Side-chain swaps in a minibinder against bacterial DNA primase

The binder covers a patch of bacterial DNA primase where several short helices meet neighbouring loops. The patch combines a tryptophan and small aliphatic side chains with charged residues and exposed backbone. The binder is a helical protein of 87 residues that faces it mainly with its third and fourth helices.

Target sequence: MAHQSHLRPDSARIGTIDFPTVNRAALAALPALLGRWLPDGKKQGHEWVSRNPKRGDRKPGSFSVNLNTGRWADFAEADARGGDVISLAAYLASVTQYEAACELAKMLGLKGGAE

Starting binder sequence: MSLLELYRRARSRASPSTRAALTDLFRTFVTSPNFTLSTLQTLVKRLVRSAEENDDDDDRVKYAIKEFIRKLYILALFDDDYYSSRR

Modelled complex:
């Protein structure tokens, strides 16, 4: 009956992060983000190709990010892959995808306006 | 919590070798104009290795080091102030 009787004012006033919105904004900014995160990389077609900074990789070119989709993978490590920029940021920063989404939203000037 | 506060917490409990690795990482991060994720990972690996070898029996040190490392990565990837100062 009274599911709505338990309001938490602090939580109710904080916006909810919309992953699709953050991913679209991050994808639009992806070349600039990769220039910051993976400065040793180079654009090859629609891919940004670099070393994987998480592995101490001495071989160039094992880490790849698709600039059109945000899909990424490390060819040298089967478990290192993802489908969007949020997952890429989470991987590089060793944080949860929620934390990465929050940080990307702040960095890109996005506000979760859902109050 | 600030990076400096996290550094101090980790350093206060760490073995001498791990304190040296913490200091190297912190100093390099705050002073280097060319700090990259690859440099960060290299120094983090040194720190983690030292903690595993010299502080393995102290869960509080290990936790403090994890918090310090997490903050470093967040600042390195997402904080424009740190990126701007390193150009």
């Amino acid at each position: 009956m009274a599911h709505q009787s338990h309001l938490r004012p602090d939580s109710a006033r904080i916006g909810t992060i919309d992953f699709p919105t953050v991913n679209r904004a991050a994808l639009a900014a992806l070349p600039a983000l990769l220039g910051r995160w993976l400065p040793d990389g180079k654009k090859q077609g629609h891919e940004w190709v670099s070393r994987n900074p998480k592995r101490g990789d001495r071989k160039p070119g094992s880490f790849s990010v698709n600039l059109n989709t945000g899909r990424w993978a490390d060819f040298a490590e089967a478990d290192a892959r993802g489908g969007d920029v949020i997952s890429l940021a989470a991987y590089l920063a060793s944080v949860t995808q929620y934390e990465a989404a929050c940080e990307l939203a702040k960095m890109l000037g996005l506000k979760g306006g859902a109050e | 919590m600030s990076l400096l506060e996290l550094y101090r917490r980790a350093r206060s409990r760490a073995s001498p070798s791990t304190r040296a690795a913490l200091t190297d990482l912190f100093r390099t991060f705050v002073t280097s104009p060319n700090f990259t994720l690859s440099t960060l990972q290299t120094l983090v690996k040194r720190l983690v290795r030292s903690a595993e070898e010299n502080d393995d029996d102290d869960d509080r040190v290990k936790y403090a080091i994890k918090e310090f490392i997490r903050k470093l990565y967040i600042l390195a990837l997402f904080d424009d102030d740190y990126y701007s100062s390193r150009r």

All structures and binding effects described here are computed, not measured. Each mutant is compared with the parent sequence, meaning the best design up to that point, and every swap is in the binder.

The first mutant combines L37A and R70K. Binder Leu37, in the third helix, rests on target Trp37, Pro53 and Leu92, while Arg70, in the fourth, forms a salt bridge with target Glu99. In this mutant, the predicted bond with the target is weaker than in the parent sequence, and it is dropped. Lys70 keeps the salt bridge and adds target Val95, and binder Phe78 gains target Met107, but Ala37 only grazes the tryptophan and proline. Lost hydrophobic packing is a plausible cause in this setting, although this mutant alone cannot separate the swaps.

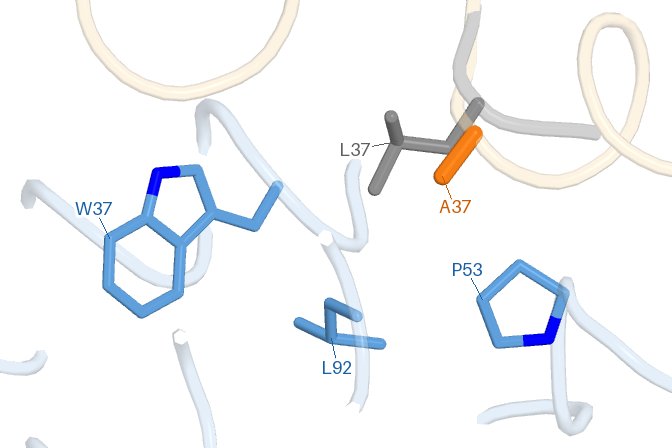
L37A beside target Trp37, Pro53 and Leu92, with the old side chain in gray, the new one in orange and target residues in blue. In every panel, a dashed line is a polar contact in that particular model; the text counts only contacts that most of the models share.

The next mutant carries S38A, T39E and Y83P. Ser38 lightly brushes target Pro53, Thr39 has no lasting contact, and Tyr83, in the fifth helix, lies against target Arg36. The mutant shows essentially unchanged predicted binding and is not kept. Pro83 leaves Arg36, but the backbone of binder Ala76 gains a hydrogen bond to it. Ala38 settles on Pro53 as binder Gln41 loses that contact, and Glu39 stays clear of the target. Gains and losses may cancel.

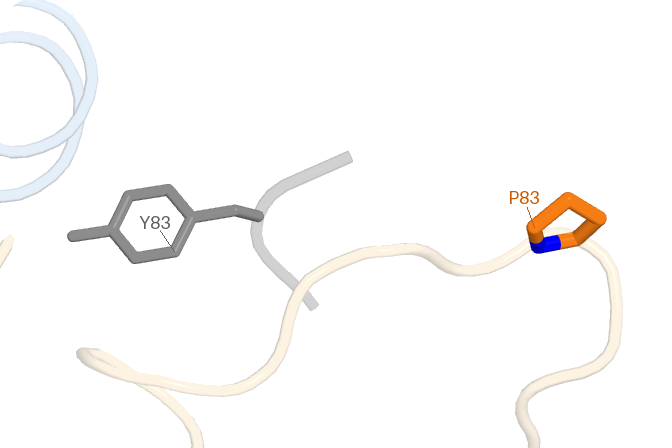
Y83P, with the old binder laid onto the new pose and no target residue close enough to draw.

R70K is then tested alone, replacing the arginine that pairs with target Glu99. The swap is expected to leave binding about the same, so Arg70 stays. Lysine preserves the salt bridge and lies against target Val95, suggesting that either long, positive side chain serves. This also points to L37A as the likelier source of the first mutant's loss.

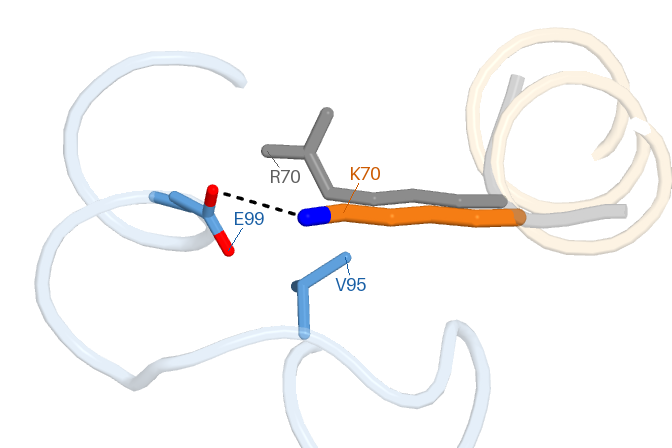
R70K with target Val95 and Glu99.

S38K, I74M and L77K come together. Ser38 sits at the edge of target Pro53, and Ile74 contacts target Val95 and Glu103. Leu77 packs against target Trp37, Leu92 and Ala93, and its backbone hydrogen-bonds to the tryptophan. Here the modelled bond is far weaker than in the parent sequence, and the mutant is discarded. The binder cannot be placed reliably, so its new contacts are unknown. Burying a lysine charge at the hydrophobic site of Leu77 would be costly, but the other swaps may contribute.

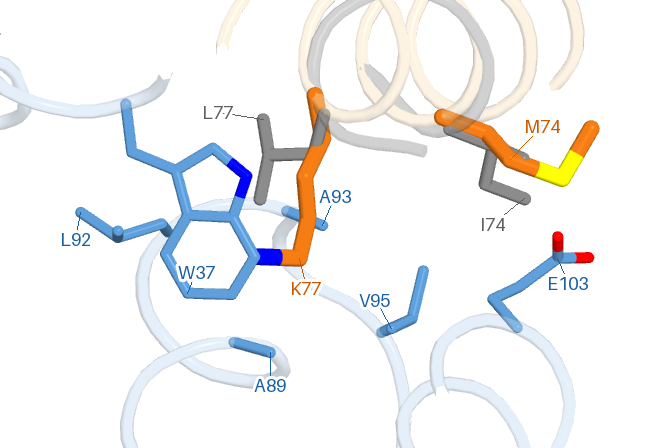
L77K and I74M laid onto the parent's pose, with target Trp37, Ala89, Leu92, Ala93, Val95 and Glu103.

Q41F replaces a third-helix glutamine that touches target Pro53 and Lys54 and hydrogen-bonds to the Lys54 backbone. The mutant shows better predicted binding and becomes the parent sequence. Phe41 keeps the packing against both residues, while binder Lys45 now bonds to the Lys54 backbone. Binder Tyr73 gains target Ser94, and binder Leu37 loses target Leu92. An aromatic face probably suits the proline ring and the aliphatic stem of the lysine better than an amide does.

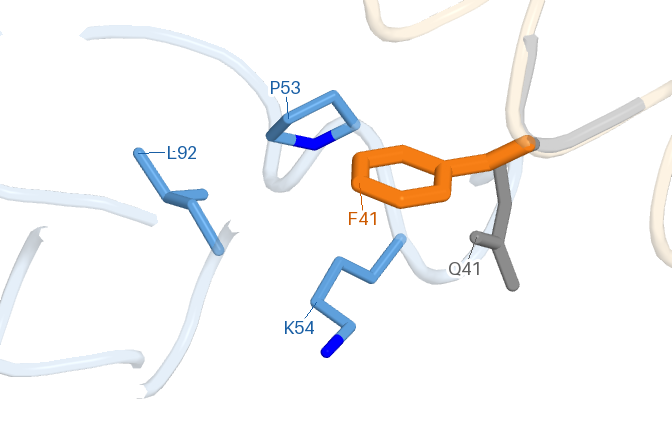
Q41F with target Pro53, Lys54 and Leu92.

L37A is next paired with K45N. Binder Leu37 now touches target Trp37 and Pro53, while Lys45 lies along target Arg55 and hydrogen-bonds to the backbone of Lys54 and Arg55. The pair is predicted to strengthen binding, and both swaps are carried forward. Ala37 retains the tryptophan contact, Asn45 bonds to the Pro53 backbone, and binder Ser38 gains a hydrogen bond to target Asp40. Removing a positive charge beside a basic loop may help, and the nearby Phe41 may make the leucine dispensable, which would reconcile this with the first mutant. Neither swap can be credited alone.

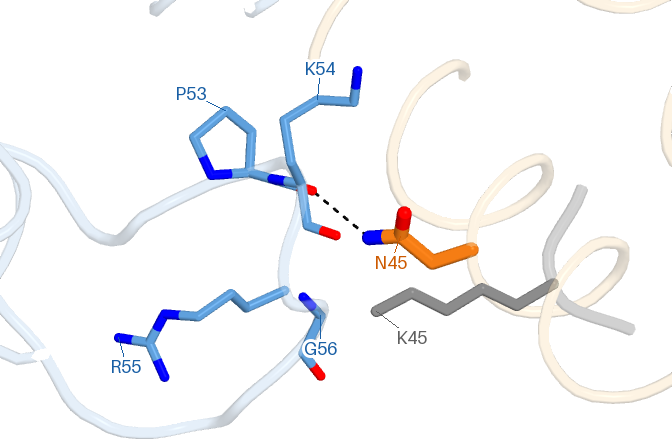
K45N with target Pro53, Lys54, Arg55 and Gly56.

The following mutant carries L22I, A76V and D80P. Leu22, in the second helix, makes no regular target contact. Ala76 hydrogen-bonds through its backbone to target Arg36, and Asp80, in the loop after the fourth helix, forms a salt bridge with that arginine. The computed bond is stronger than in the parent sequence, and all three swaps are adopted. Ile22 remains off the interface, Val76 keeps the backbone bond, and Pro80 only skims target Arg36 and Met107. Binder Ser38 gains target Pro39. These contacts do not readily explain a gain that comes despite a lost salt bridge, though proline might stiffen the loop favorably.

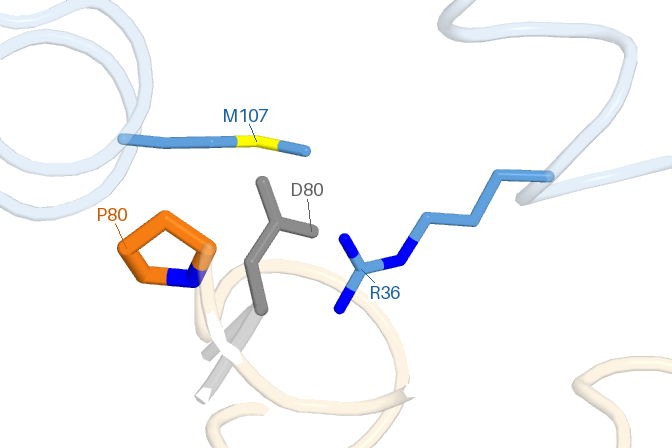
D80P with target Arg36 and Met107.

D24R and T42R, at positions without lasting target contacts, accompany R70K at the arginine that meets target Val95 and Glu99. The mutant shows little change in predicted binding and is set aside. Neither new arginine engages the target, and Lys70 reproduces the old contacts, so the swaps apparently add nothing to the interface.

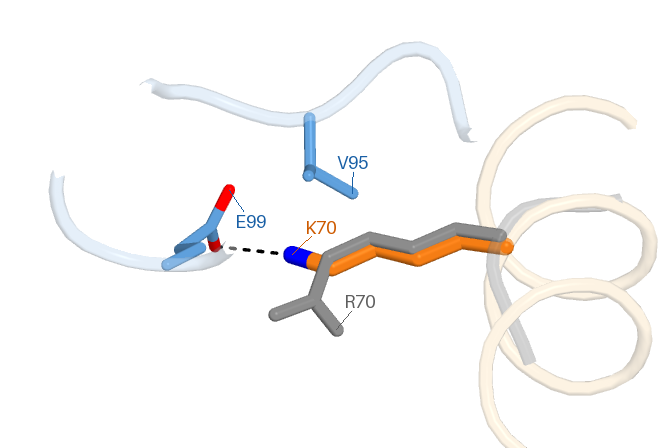
R70K with target Val95 and Glu99.

S85A changes a fifth-helix serine that has no stable contact with the target. It is expected to leave binding much as it was and is not retained. Alanine makes no contact either, so the hydroxyl seems unimportant.

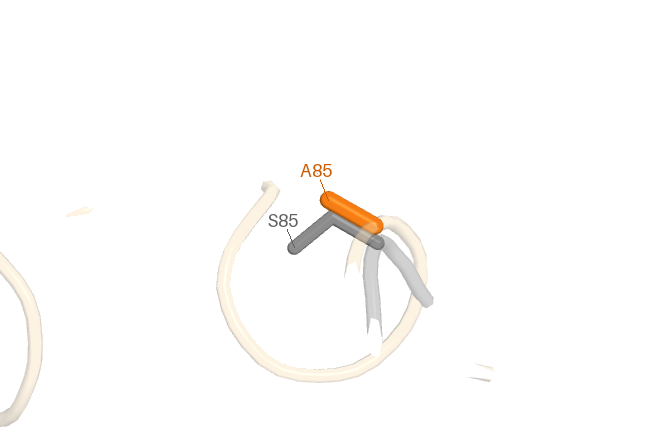
S85A, with no target residue close enough to draw.

L6H, in the first helix, is combined with T42R, in the third. Neither original residue engages the target. The modelled bond is about as strong as in the parent sequence, which stands. Both new side chains also stay off the target, probably explaining the indifference.

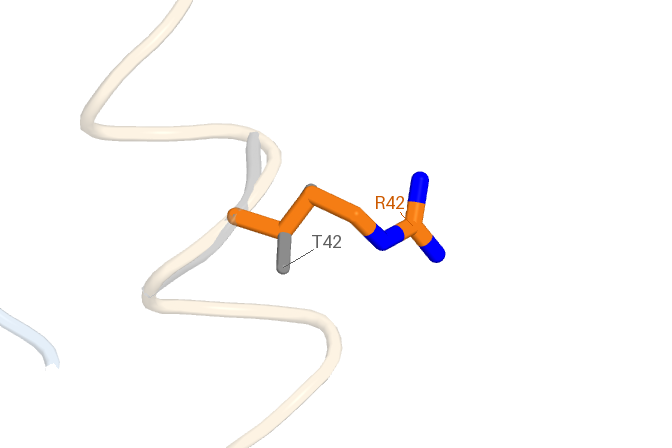
T42R, with no target residue within drawing range.

Y63R and R70K both fall in the fourth helix, where Tyr63 lacks a lasting contact and Arg70 meets target Val95 and Glu99. The mutant shows similar predicted binding and is not taken forward. Arg63 finds no partner and Lys70 keeps both neighbours, so charge added at position 63 appears to go unused.

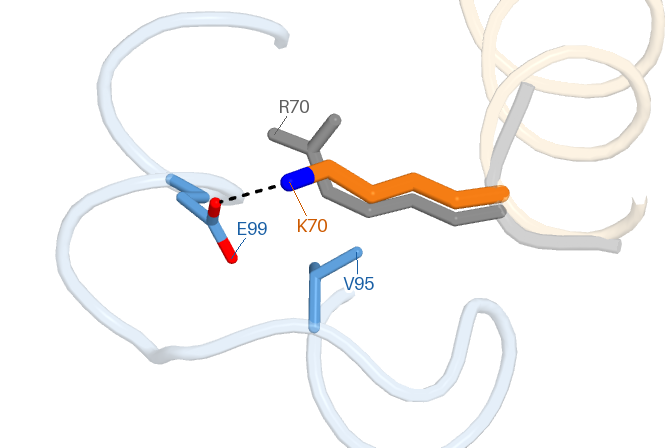
R70K beside target Val95 and Glu99.

The next pair is F41D and L77M. In the current parent, Phe41 covers target Pro53, Lys54 and Leu92. Leu77 packs against target Trp37, Leu92 and Ala93, with backbone hydrogen bonds to Arg36 and Trp37. The pair is predicted to weaken binding and is rejected. Asp41 touches only Pro53, while Met77 keeps the packing but loses the bond to Arg36. Replacing a broad nonpolar ring with a short charged group is a likely cost, although the methionine may share responsibility.

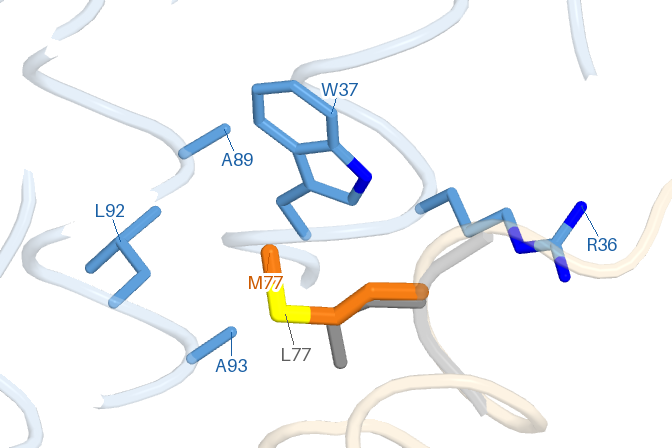
L77M with target Arg36, Trp37, Ala89, Leu92 and Ala93.

R70K, Y73R and V76L alter successive turns of the fourth helix. Arg70 meets target Val95 and Glu99, Tyr73 lies on target Ala93, and the Val76 backbone bonds to target Arg36. The computed bond is far weaker than in the parent sequence, and the mutant is dropped. Lys70 keeps its contacts and Arg73 reaches Ala93 and Ser94, but Leu76 hardly meets Arg36. Binder Ala37 also loses target Trp37, and Ser38 loses target Pro39 and Asp40. Since R70K is neutral elsewhere, the changes at 73 and 76 are the likelier causes, perhaps by shifting how the binder sits.

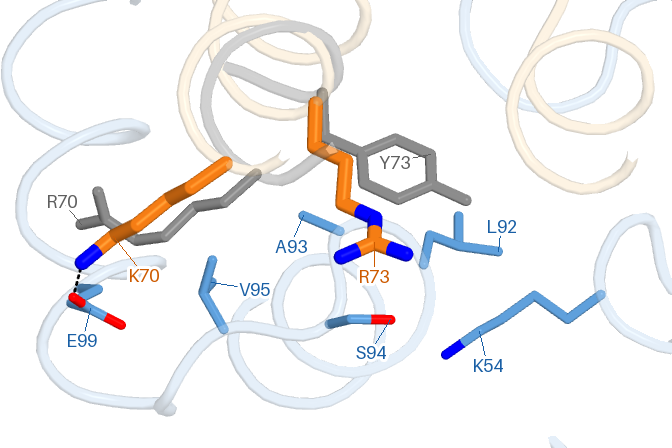
Y73R and R70K with target Lys54, Leu92, Ala93, Ser94, Val95 and Glu99.

T28G, in the second helix, is paired with S85A, and neither original residue has a regular target contact. The mutant shows roughly unchanged predicted binding and is not kept. The new residues make no contacts either. Glycine can destabilize a helix, but no such cost is evident here.

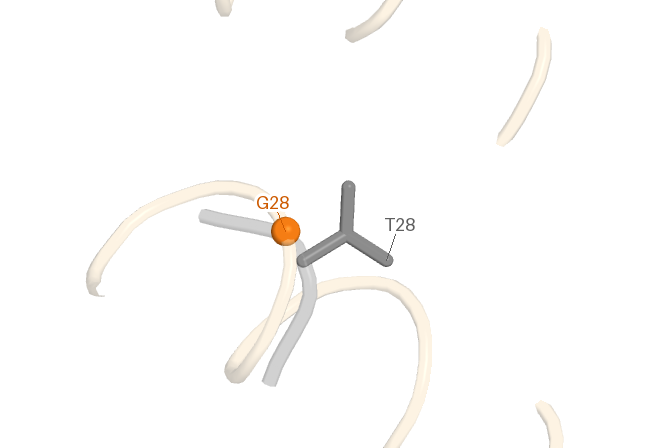
T28G, with no target residue near enough to draw.

F41Y, Y73I and V76D change the residues that meet, respectively, target Pro53, Lys54 and Leu92, target Ala93, and target Arg36. Together they are predicted to weaken binding greatly, and the parent sequence remains. Tyr41 keeps Pro53 and bonds to the target's Trp37 backbone but gives up Lys54 and Leu92. Ile73 still touches Ala93. Asp76 adds a salt bridge to Arg36, while binder Asp79 loses its backbone bond to that arginine. Binder Ala37 replaces Ser38 against target Pro39, and Ile74 regains target Val95. The new polar bonds apparently fail to offset the disturbed packing, though no single swap can be blamed.

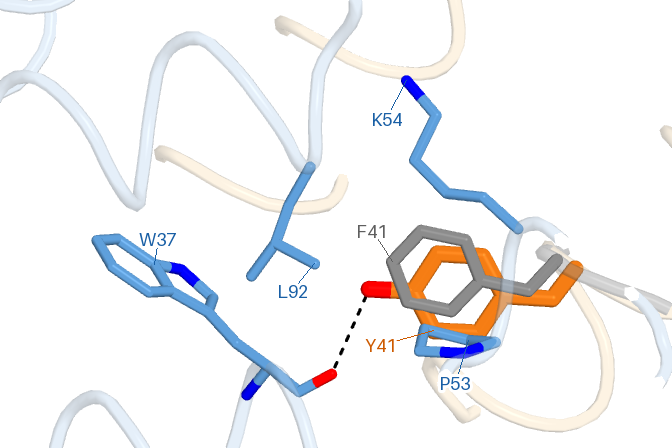
F41Y with target Trp37, Pro53, Lys54 and Leu92.

Y73W and F78W enlarge two aromatic residues of the fourth helix. Tyr73 rests on target Ala93, and Phe78 sits among target Trp37, Ala89, Ala93, Glu103 and Leu104. The modelled bond is much weaker than in the parent sequence, and both swaps are discarded. Trp73 keeps Ala93, but Trp78 trades Trp37 and Leu104 for Val95 and Ala100. Binder Ile74 loses target Glu103, and Leu77 loses target Leu92. The indole may be too large for the phenylalanine's pocket, although a cost at position 73 is also possible.

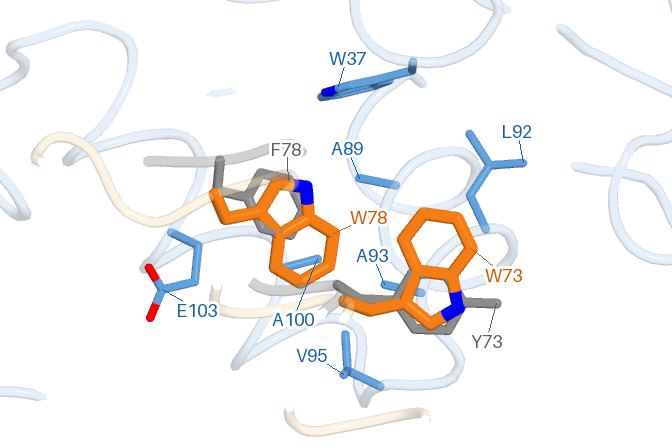
F78W and Y73W with target Trp37, Ala89, Leu92, Ala93, Val95, Ala100 and Glu103.

R11Y replaces a first-helix arginine that does not engage the target, and R70K again alters the partner of target Val95 and Glu99. The mutant shows about the same predicted binding and is set aside. Tyr11 gains no contact and Lys70 preserves the existing ones, which likely accounts for the result.

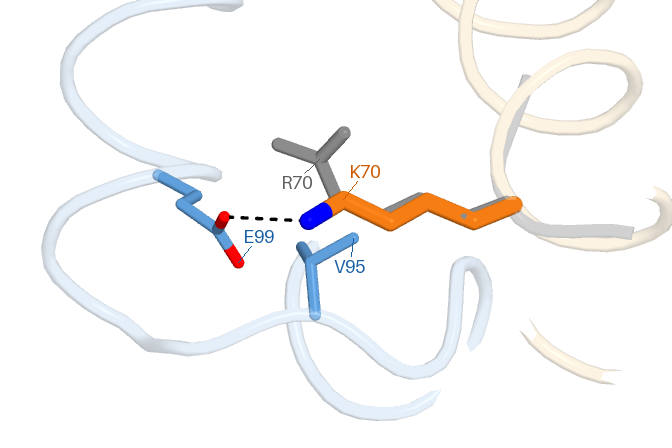
R70K next to target Val95 and Glu99.

L6H and S85A change residues near opposite ends of the binder, neither in steady contact with the target. The pair is expected to leave binding essentially unchanged and is not adopted. His6 and Ala85 likewise stay off the interface, consistent with their earlier behaviour.

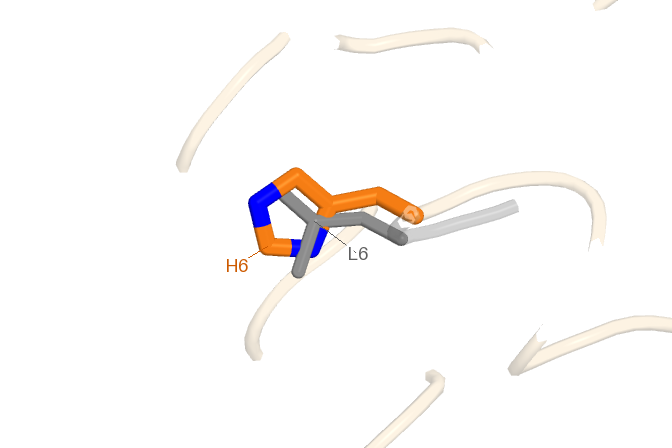
L6H, with no target residue close enough to draw.

The best design overall carries L22I, L37A, Q41F, K45N, A76V and D80P. Its predicted binding is far better than that of the starting binder, and its interface is modelled with confidence.

Final binder sequence: MSLLELYRRARSRASPSTRAAITDLFRTFVTSPNFTASTLFTLVNRLVRSAEENDDDDDRVKYAIKEFIRKLYILVLFDPDYYSSRR

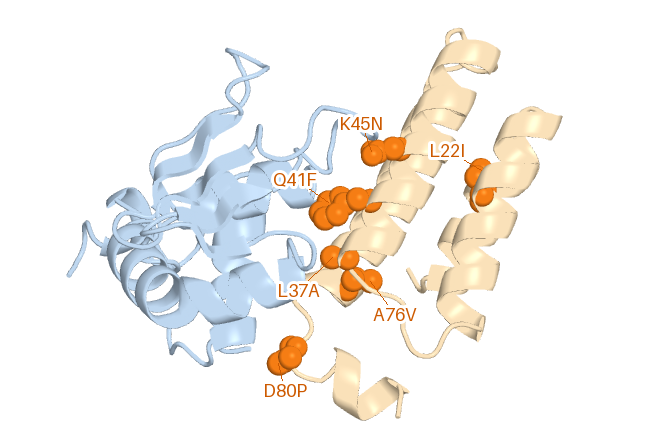
The whole final complex, with the target in pale blue, the binder in pale orange and side chains that differ from the start as orange spheres.

The predictions favor a binder with a closely fitted hydrophobic core: leucine at 77 against target Trp37, Leu92 and Ala93, and phenylalanine at 78 reaching toward target Ala89 and Leu104. Phenylalanine at 41, over target Pro53, Lys54 and Leu92, is the only improvement isolated to one swap. Alongside it, the favored design has a small alanine at 37, a serine at 38 bonded to target Asp40, and a neutral asparagine at 45 bonded to the target loop's backbone. Position 70 accepts arginine or lysine opposite target Glu99. Target Arg36 is well served by backbone hydrogen bonds from binder residues 76, 77 and 79, with valine at 76 and proline at 80, and appears not to need a salt bridge.

The predictions disfavor mutants that put charge at 41 or 77, tyrosine at 41 or tryptophan at 78, or that replace Tyr73 or Val76, although each of these changes was tested only in combination. Swaps confined to positions away from the interface offer no predicted gain.